Client: How does a nanobody grip a helical surface where leucines and a phenylalanine lie among aspartates and loop backbone? My target is an SMI1/KNR4 family protein from Roseovarius indicus, possibly just one domain.

Target: MTLSRKQLKRVFLDPDAFNNDSLLAIESLLGRRLNDETIEFLRDFNGSEAEFEYSFDLEPGTASSLCRFYSVQDIMKHFDFEVSVAGHTLPIADDGCGNFVYVNPDEGFAVYFQDNDEPRPDLKLAETIGGFLAKLECREYEIPEEILKAAKVTINPDAEKNTSEWRARWRKKLH

Starting nanobody: EVQLVESGGGLVQAGGSLRLSCVASGIKLSLSRLAWYRQPPGNERDWVATIHGENMNYADSVKGRFTVSRDNAKNTLYLQMNSLEPEDTATYYCWDVTNMIWGQGTLVTVSS

Co-folded model of the target and the binder:
């Protein structure tokens, strides 16, 4: 199943603070200004981590996954040690296997996958960050029911009761 | 205590040159990614140049006119500014990007 942006913000937890100095640091690494969507993505997700892997399709029959987004520190470290992507591009995640997801400001801020283990061109995953986030998939039973309803729910006076019962079941399941 | 102190700003006519210095104490600049930013009057800070190791990058507006360099023995970052234009008028800041530490800035005024 896929999640809305609002739901993703509730499963990718503990983003790092992102202030104007964070933005300036990223732009000085890239030598490029970021668009508003990329700035909002960094504000909402930089350094955030989920409990479960989220998958995304590469080519028919192949997929990769991620469970966290790069912090500003991770991005700086990438530029210090592993700058292998072409030009002035922004790495946003890896799959834990040496492959990277990145945004290319010079190509309309489209999102690409770099597979370092196979000799092939980088694969465009989406035309925008929003499009990439919308393609992230997880299993429904890994997501708390309250979060699944967050994008469509009017405030329910009994939400605390339902949430408590659901969280108790969720925590037990994770152990 | 960590400090970055810029100097070398002043008034210069268009077409002239200036060399800015940023002296660091409490850190080794050789270990950091360093940048120059400038803030024109009434505007946001704009990226000018970055140096890390032996790699230098420049904003398009200054490429070919400005040169960033570092003297590790003096723990000093430099910005050589040539062919200055009135649009280069700004307060110039050095920044240790790795440690997120700004200098206090030095004013450059370019008159026509």
């Amino acid at each position: 199943m896929t999640l809305s942006r609002k739901q993703l913000k509730r499963v990718f937890l503990d983003p790092d603070a992102f202030n104007n100095d964070s933005l300036l640091a990223i732009e000085s690494l890239l030598g490029r200004r970021l668009n508003d969507e990329t700035i909002e993505f960094l504000r909402d997700f930089n350094g955030s981590e989920a409990e479960f892997e989220y998958s995304f399709d590469l080519e028919p029959g192949t997929a990769s996954s991620l469970c966290r987004f790069y912090s500003v520190q991770d991005i700086m470290k990438h530029f210090d040690f592993e700058v292998s992507v072409a030009g002035h591009t922004l790495p946003i995640a890896d799959d834990g296997c040496g492959n990277f997801v990145y945004v290319n400001p010079d190509e309309g801020f489209a999102v690409y996958f770099q597979d370092n283990d196979e000799p092939r061109p980088d694969l465009k995953l989406a035309e925008t960050i929003g499009g990439f986030l919308a393609k992230l998939e997880c299993r429904e039973y890994e997501i708390p029911e309250e979060i699944l309803k967050a994008a469509k729910v009017t405030i329910n006076p009994d939400a605390e009761k339902n949430t408590s019962e659901w969280r108790a079941r969720w925590r037990k399941k994770l152990h | 205590e960590v400090q970055l102190v810029e100097s070398g700003g002043g008034l210069v006519q268009a077409g002239g040159s200036l060399r800015l210095s940023c002296v660091a104490s409490g850190i080794k600049l050789s270990l950091s990614r360093l940048a120059w930013y400038r803030q024109p009057p009434g505007n946001e800070r704009d990226w000018v140049a970055t140096i890390h190791g032996e790699n230098m990058n420049y904003a398009d507006s200054v490429k070919g006119r400005f040169t960033v360099s570092r003297d590790n023995a003096k723990n000093t970052l430099y910005l050589q500014m040539n062919s200055l234009e009135p649009e280069d008028t700004a307060t110039y800041y050095c920044w240790d990007v790795t440690n997120m530490i700004w200098g206090q800035g030095t004013l450059v005024t370019v008159s026509s």

Consultant: It has to cover the greasy groups while leaving polar ones a partner or access to water. Every structure and outcome here is a model's prediction, not a measurement. Numbering runs sequentially along each chain, with no antibody scheme. Edits are always to the nanobody, and each mutant is compared with the working design, the best so far.

Client: What about M100W? That CDR3 methionine rests against target D21.

Consultant: It is predicted to bind far worse, with no reliable placement on the target. The rigid indole may be a poor substitute for a flexible chain here.

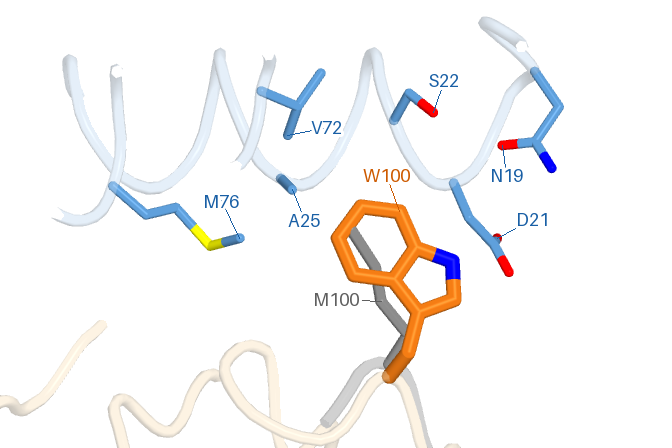
M100W is overlaid on the earlier pose near target D21 and S22, with the old side chain gray, the new orange and target residues blue. These views use one predicted model apiece and draw its polar contacts as dashes; the text follows the consensus of the predictions, so the two can differ.

Client: Take L29V and R33I in CDR1, with N55G in CDR2. Of these, only nanobody R33 has steady contacts, touching target L29 and forming a salt bridge with D80.

Consultant: This mutant is predicted to bind better and becomes the working design. I33 keeps the leucine contact without the salt bridge, V29 stays off the interface, and G55 grazes target V85. Nanobody H52 also gains V85, and M100 gains S22. Isoleucine plausibly suits its leucine neighbor, but no edit can be credited alone.

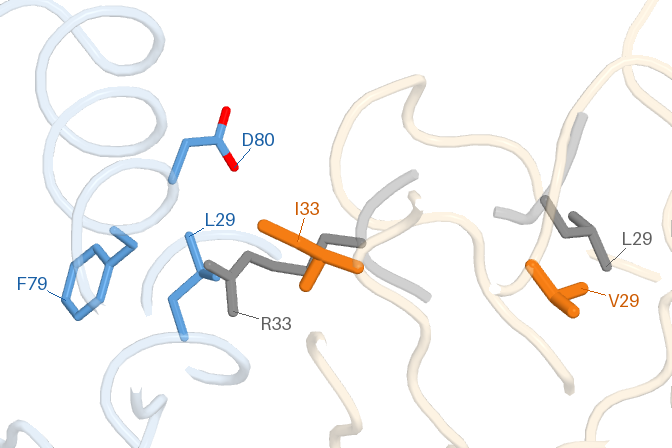
R33I and L29V are shown with target L29, F79 and D80.

Client: And W95M, V97F and M100H in CDR3? W95 covers target D21, L24 and A25, V97 meets A25 and L29, and M100 meets D21 and S22.

Consultant: They are computed to be strongly unfavorable, and the docking becomes uncertain. Losing tryptophan's broad face while enlarging valine may spoil the fit to the helix.

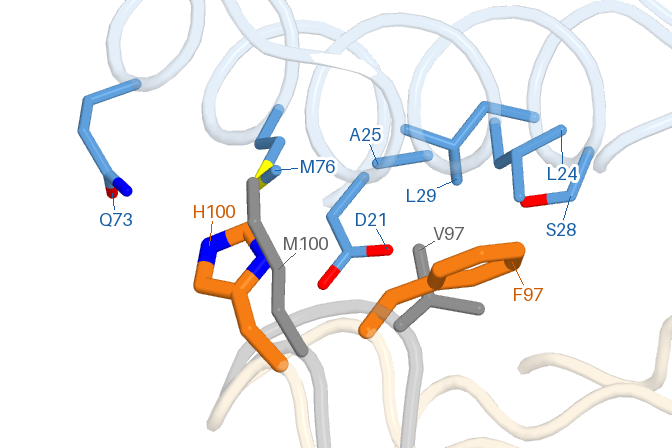
V97F and M100H are overlaid on the earlier pose near target D21, A25 and L29.

Client: What of T50S, G55A and T98S? CDR2's T50 hydrogen-bonds to target S28's backbone, while G55 brushes V85 and CDR3's T98 brushes M76.

Consultant: The combination is expected to hurt. S50 keeps the bond, A55 grazes A86 and S98 still grazes M76. Framework Y37 trades packing on S28 for a hydrogen bond, and M100 loses S22, so looser packing may be responsible.

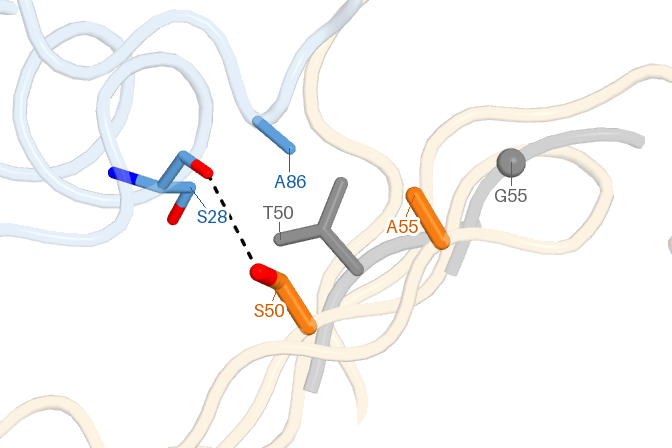
T50S and G55A appear with target S28 and A86.

Client: Suppose CDR2 takes T50V, M56F and N57H. T50 has that backbone bond, M56 skims target V85, and N57 skims L30, G31, V85, A86 and H88.

Consultant: Predicted binding is much worse. V50 touches S28 but has no hydroxyl to bond with, and neither F56 nor H57 holds a contact. H52 loses V85, though M100 gains M76. The missing hydrogen bond is one likely cost.

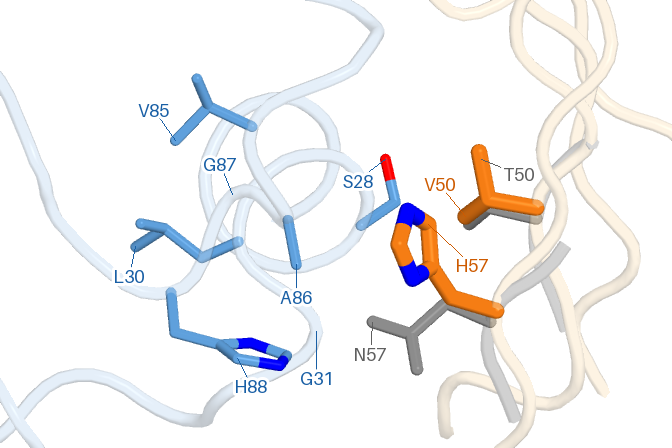
N57H and T50V are drawn with target S28, L30 and H88.

Client: How about I33F, N57Q and W95N? I33 lies against target L29, N57 brushes the loops, and W95 spans D21, L24 and A25.

Consultant: These are predicted to be highly deleterious, leaving no trustworthy pose. Asparagine probably cannot replace tryptophan's nonpolar surface, though the other edits may contribute.

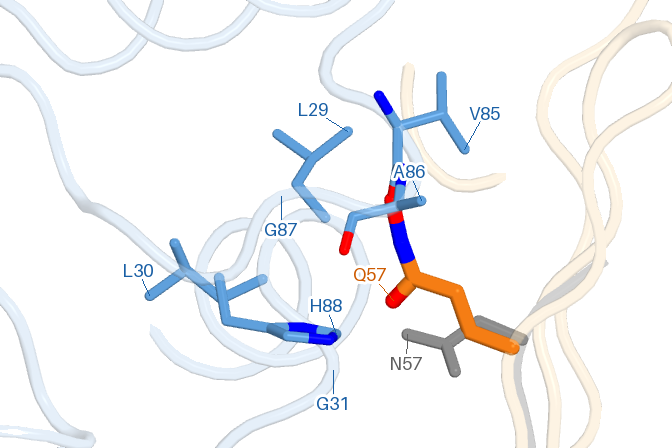
N57Q is shown among target L30, G31 and H88.

Client: And V97I alone, where valine sits against target A25 and L29?

Consultant: It is predicted to bind worse. I97 keeps A25 but exchanges L29 for M76, while M100 loses S22 and framework W102 loses its hydrogen bond to D21. Even one extra carbon seems to unsettle the neighbors.

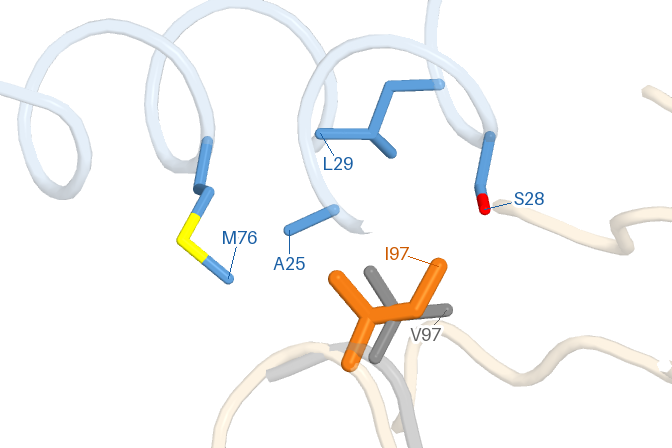
V97I appears with target A25, L29 and M76.

Client: Consider N57K, V97S and T98N. N57 grazes the loops, V97 contacts target A25 and L29, and T98 skims M76.

Consultant: Together they are computed to be unfavorable. K57 hydrogen-bonds to the backbone of target L29, L30 and G87, but S97 only brushes A25, S28 and M76, and N98 brushes Q73 and M76. Lost nonpolar packing at 97 may outweigh the new bonds.

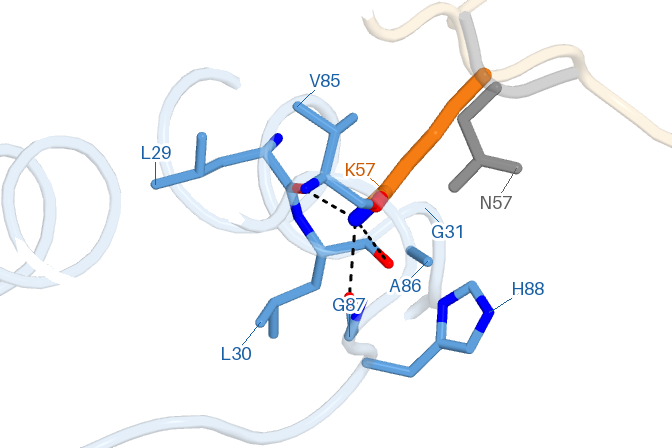
N57K is drawn with target L29, L30 and G87.

Client: What happens with I33L, T50S and N57M? I33 meets target L29, T50 bonds to S28, and N57 has only glancing contacts.

Consultant: That set is expected to hurt. L33 and S50 preserve their contacts, and M57 settles against target L29, L30 and V85. The contacts don't explain the decline.

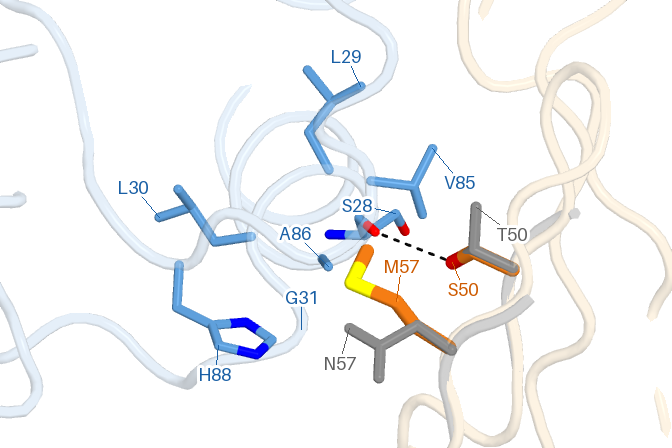
N57M and T50S are shown with target S28, L29, L30 and V85.

Client: And I33A, V97H and M100L? The old residues touch target L29, A25 with L29, and D21 with S22, respectively.

Consultant: The mutant is predicted to bind far worse and cannot be placed with confidence. Shrinking 33 and making 97 polar could both undermine packing on the target leucine.

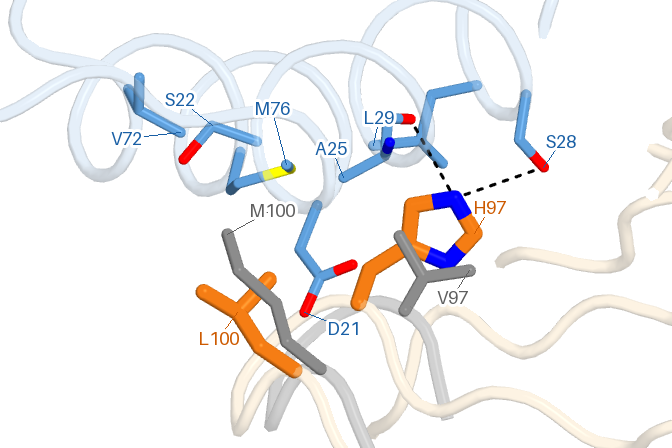
V97H and M100L appear near target D21, A25 and L29.

Client: What about H52R, M56W and N57F in CDR2? H52 leans on target D80 and V85, while M56 and N57 just brush the loops.

Consultant: The prediction is that they are deleterious. R52 bonds to target L29's backbone and touches F79, but W56 holds no contact and F57 only grazes H88. The aromatic rings apparently add bulk with little packing.

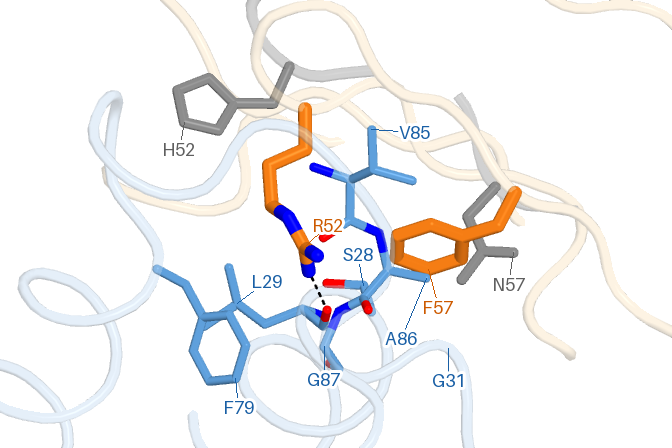
H52R and N57F are drawn with target L29, F79 and V85.

Client: Take H52V, W95R and M100A. H52 contacts target D80 and V85, W95 covers D21, L24 and A25, and M100 reaches D21 and S22.

Consultant: They are expected to hurt badly, and no dependable pose emerges. Arginine might pair with D21, but is probably poor cover for L24 and A25.

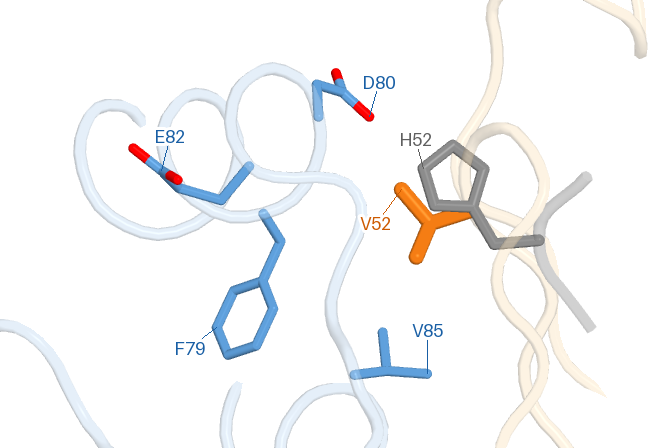
H52V is shown with target F79, D80 and V85.

Client: How do I33H, N57F and M100F fare? I33 rests on target L29, N57 skims the loops, and M100 lies against D21 and S22.

Consultant: Predicted binding is far worse, with the arrangement unresolved. A ring at 100 may be the trouble, as with tryptophan, but this mutant cannot isolate it.

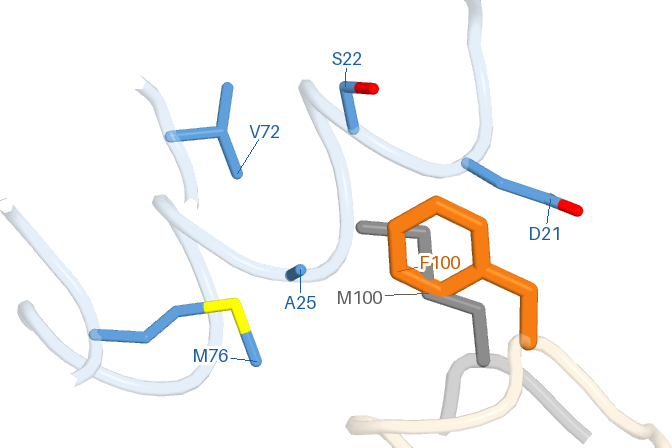
M100F appears near target D21, S22 and A25.

Client: And I33R, N57F and M100V, replacing those same residues and contacts?

Consultant: This is computed to be very unfavorable, again without a credible pose. The starting design docks with arginine at 33, so suspicion falls more on the other two edits.

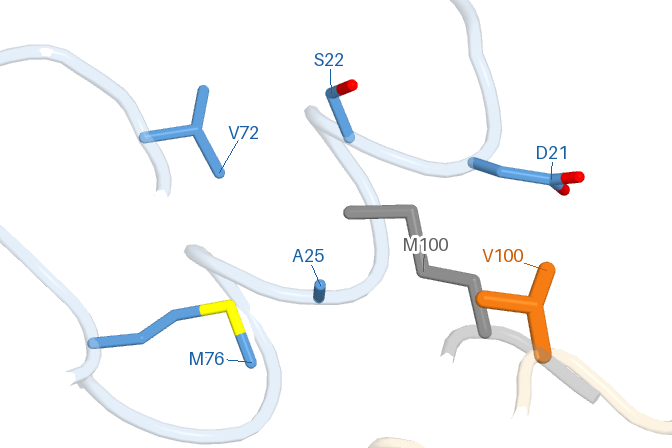
M100V is drawn near target D21, S22 and A25.

Client: What about N57K alone? The asparagine lightly touches target L30, G31, V85, A86 and H88.

Consultant: It is predicted to be beneficial and joins the working design. The pose shifts and H52 loses V85. K57 touches H88 and hydrogen-bonds to the backbone of target L29, L30 and G87. Its long, positive side chain likely reaches carbonyl oxygens where the helix ends. This suggests that the accompanying edits caused the decline in the earlier lysine mutant.

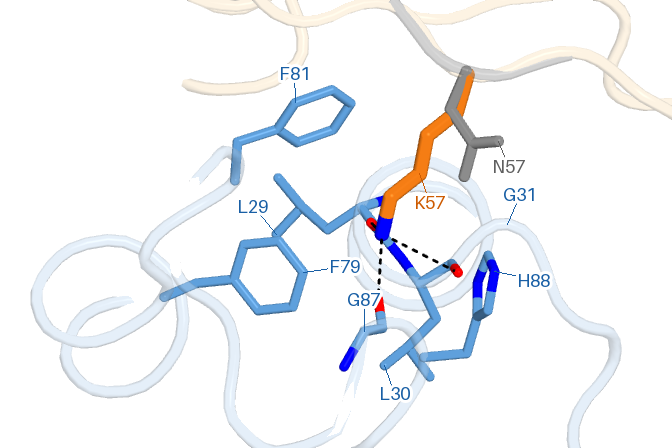
N57K is shown with target L29, L30, G87 and H88, the old binder overlaid on the new pose.

Client: Consider H52I, G55R and CDR3's N99T. None of the old residues now has a steady target contact.

Consultant: The trio is expected to help, and all three are carried forward. I52 packs against target F79, R55 hydrogen-bonds to F79's backbone, and T99 stays off the interface. Engaging both side chain and backbone of that residue plausibly explains the gain, though the shares are unknown.

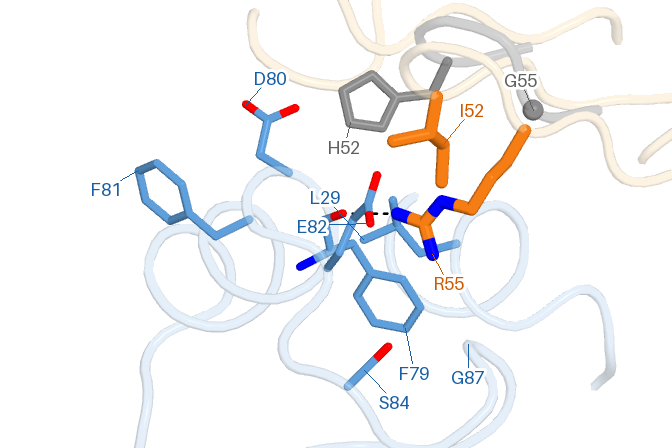
H52I and G55R appear with target F79 and D80.

Client: And I33V, R55Y and K57N? I33 contacts target L29, R55 bonds to F79's backbone, and K57 to the backbone of L29 and G87.

Consultant: That mutant is predicted to bind much worse. Y55 bonds to V85's backbone and touches V85 and A86, but V33 and N57 make only glancing contacts, and I52 loses F79. The new tyrosine contacts apparently cannot repay those losses.

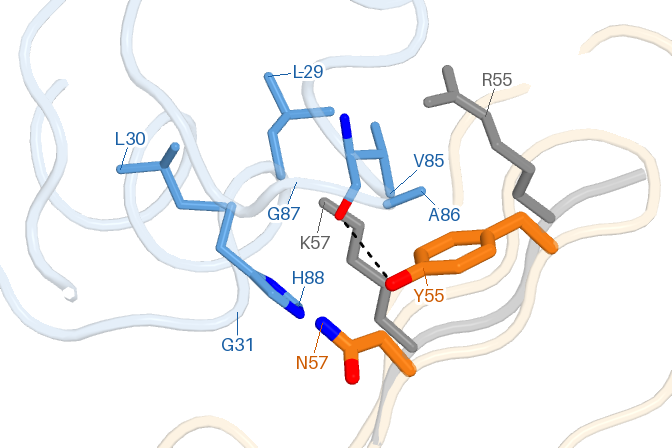
K57N and R55Y are drawn with target L29, V85, A86 and G87.

Client: Which design is best overall?

Consultant: The one carrying L29V, R33I, H52I, G55R, N57K and N99T. It is predicted to bind far better than the start, with moderate confidence in the interface.

Final nanobody: EVQLVESGGGLVQAGGSLRLSCVASGIKVSLSILAWYRQPPGNERDWVATIIGERMKYADSVKGRFTVSRDNAKNTLYLQMNSLEPEDTATYYCWDVTTMIWGQGTLVTVSS

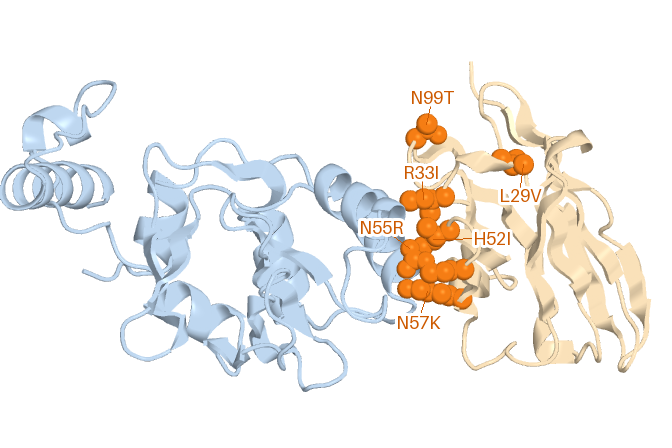
The final complex shows the target in pale blue and the nanobody in pale orange, with changed side chains as orange spheres.

Client: So what does this target want?

Consultant: The predictions favor a retained core on the helix from target D21 to L29: nanobody W95, a compact V97, a flexible M100 and T50's hydroxyl. Framework Y37, W47 and W102 also line that stretch and nanobody D46 pairs with target R33, though none of these four is varied.

Around that core, they favor isoleucines at 33 and 52 against target L29 and F79, and long, positive hydrogen-bond donors at 55 and 57 to reach backbone. Lysine at 57 has the clearest support, since it is assessed alone. They disfavor tryptophan at 100 and isoleucine at 97. On weaker evidence from combined edits, they also disfavor other replacements at 95, 97 and 100, changing T50, and aromatic rings at 56 or 57.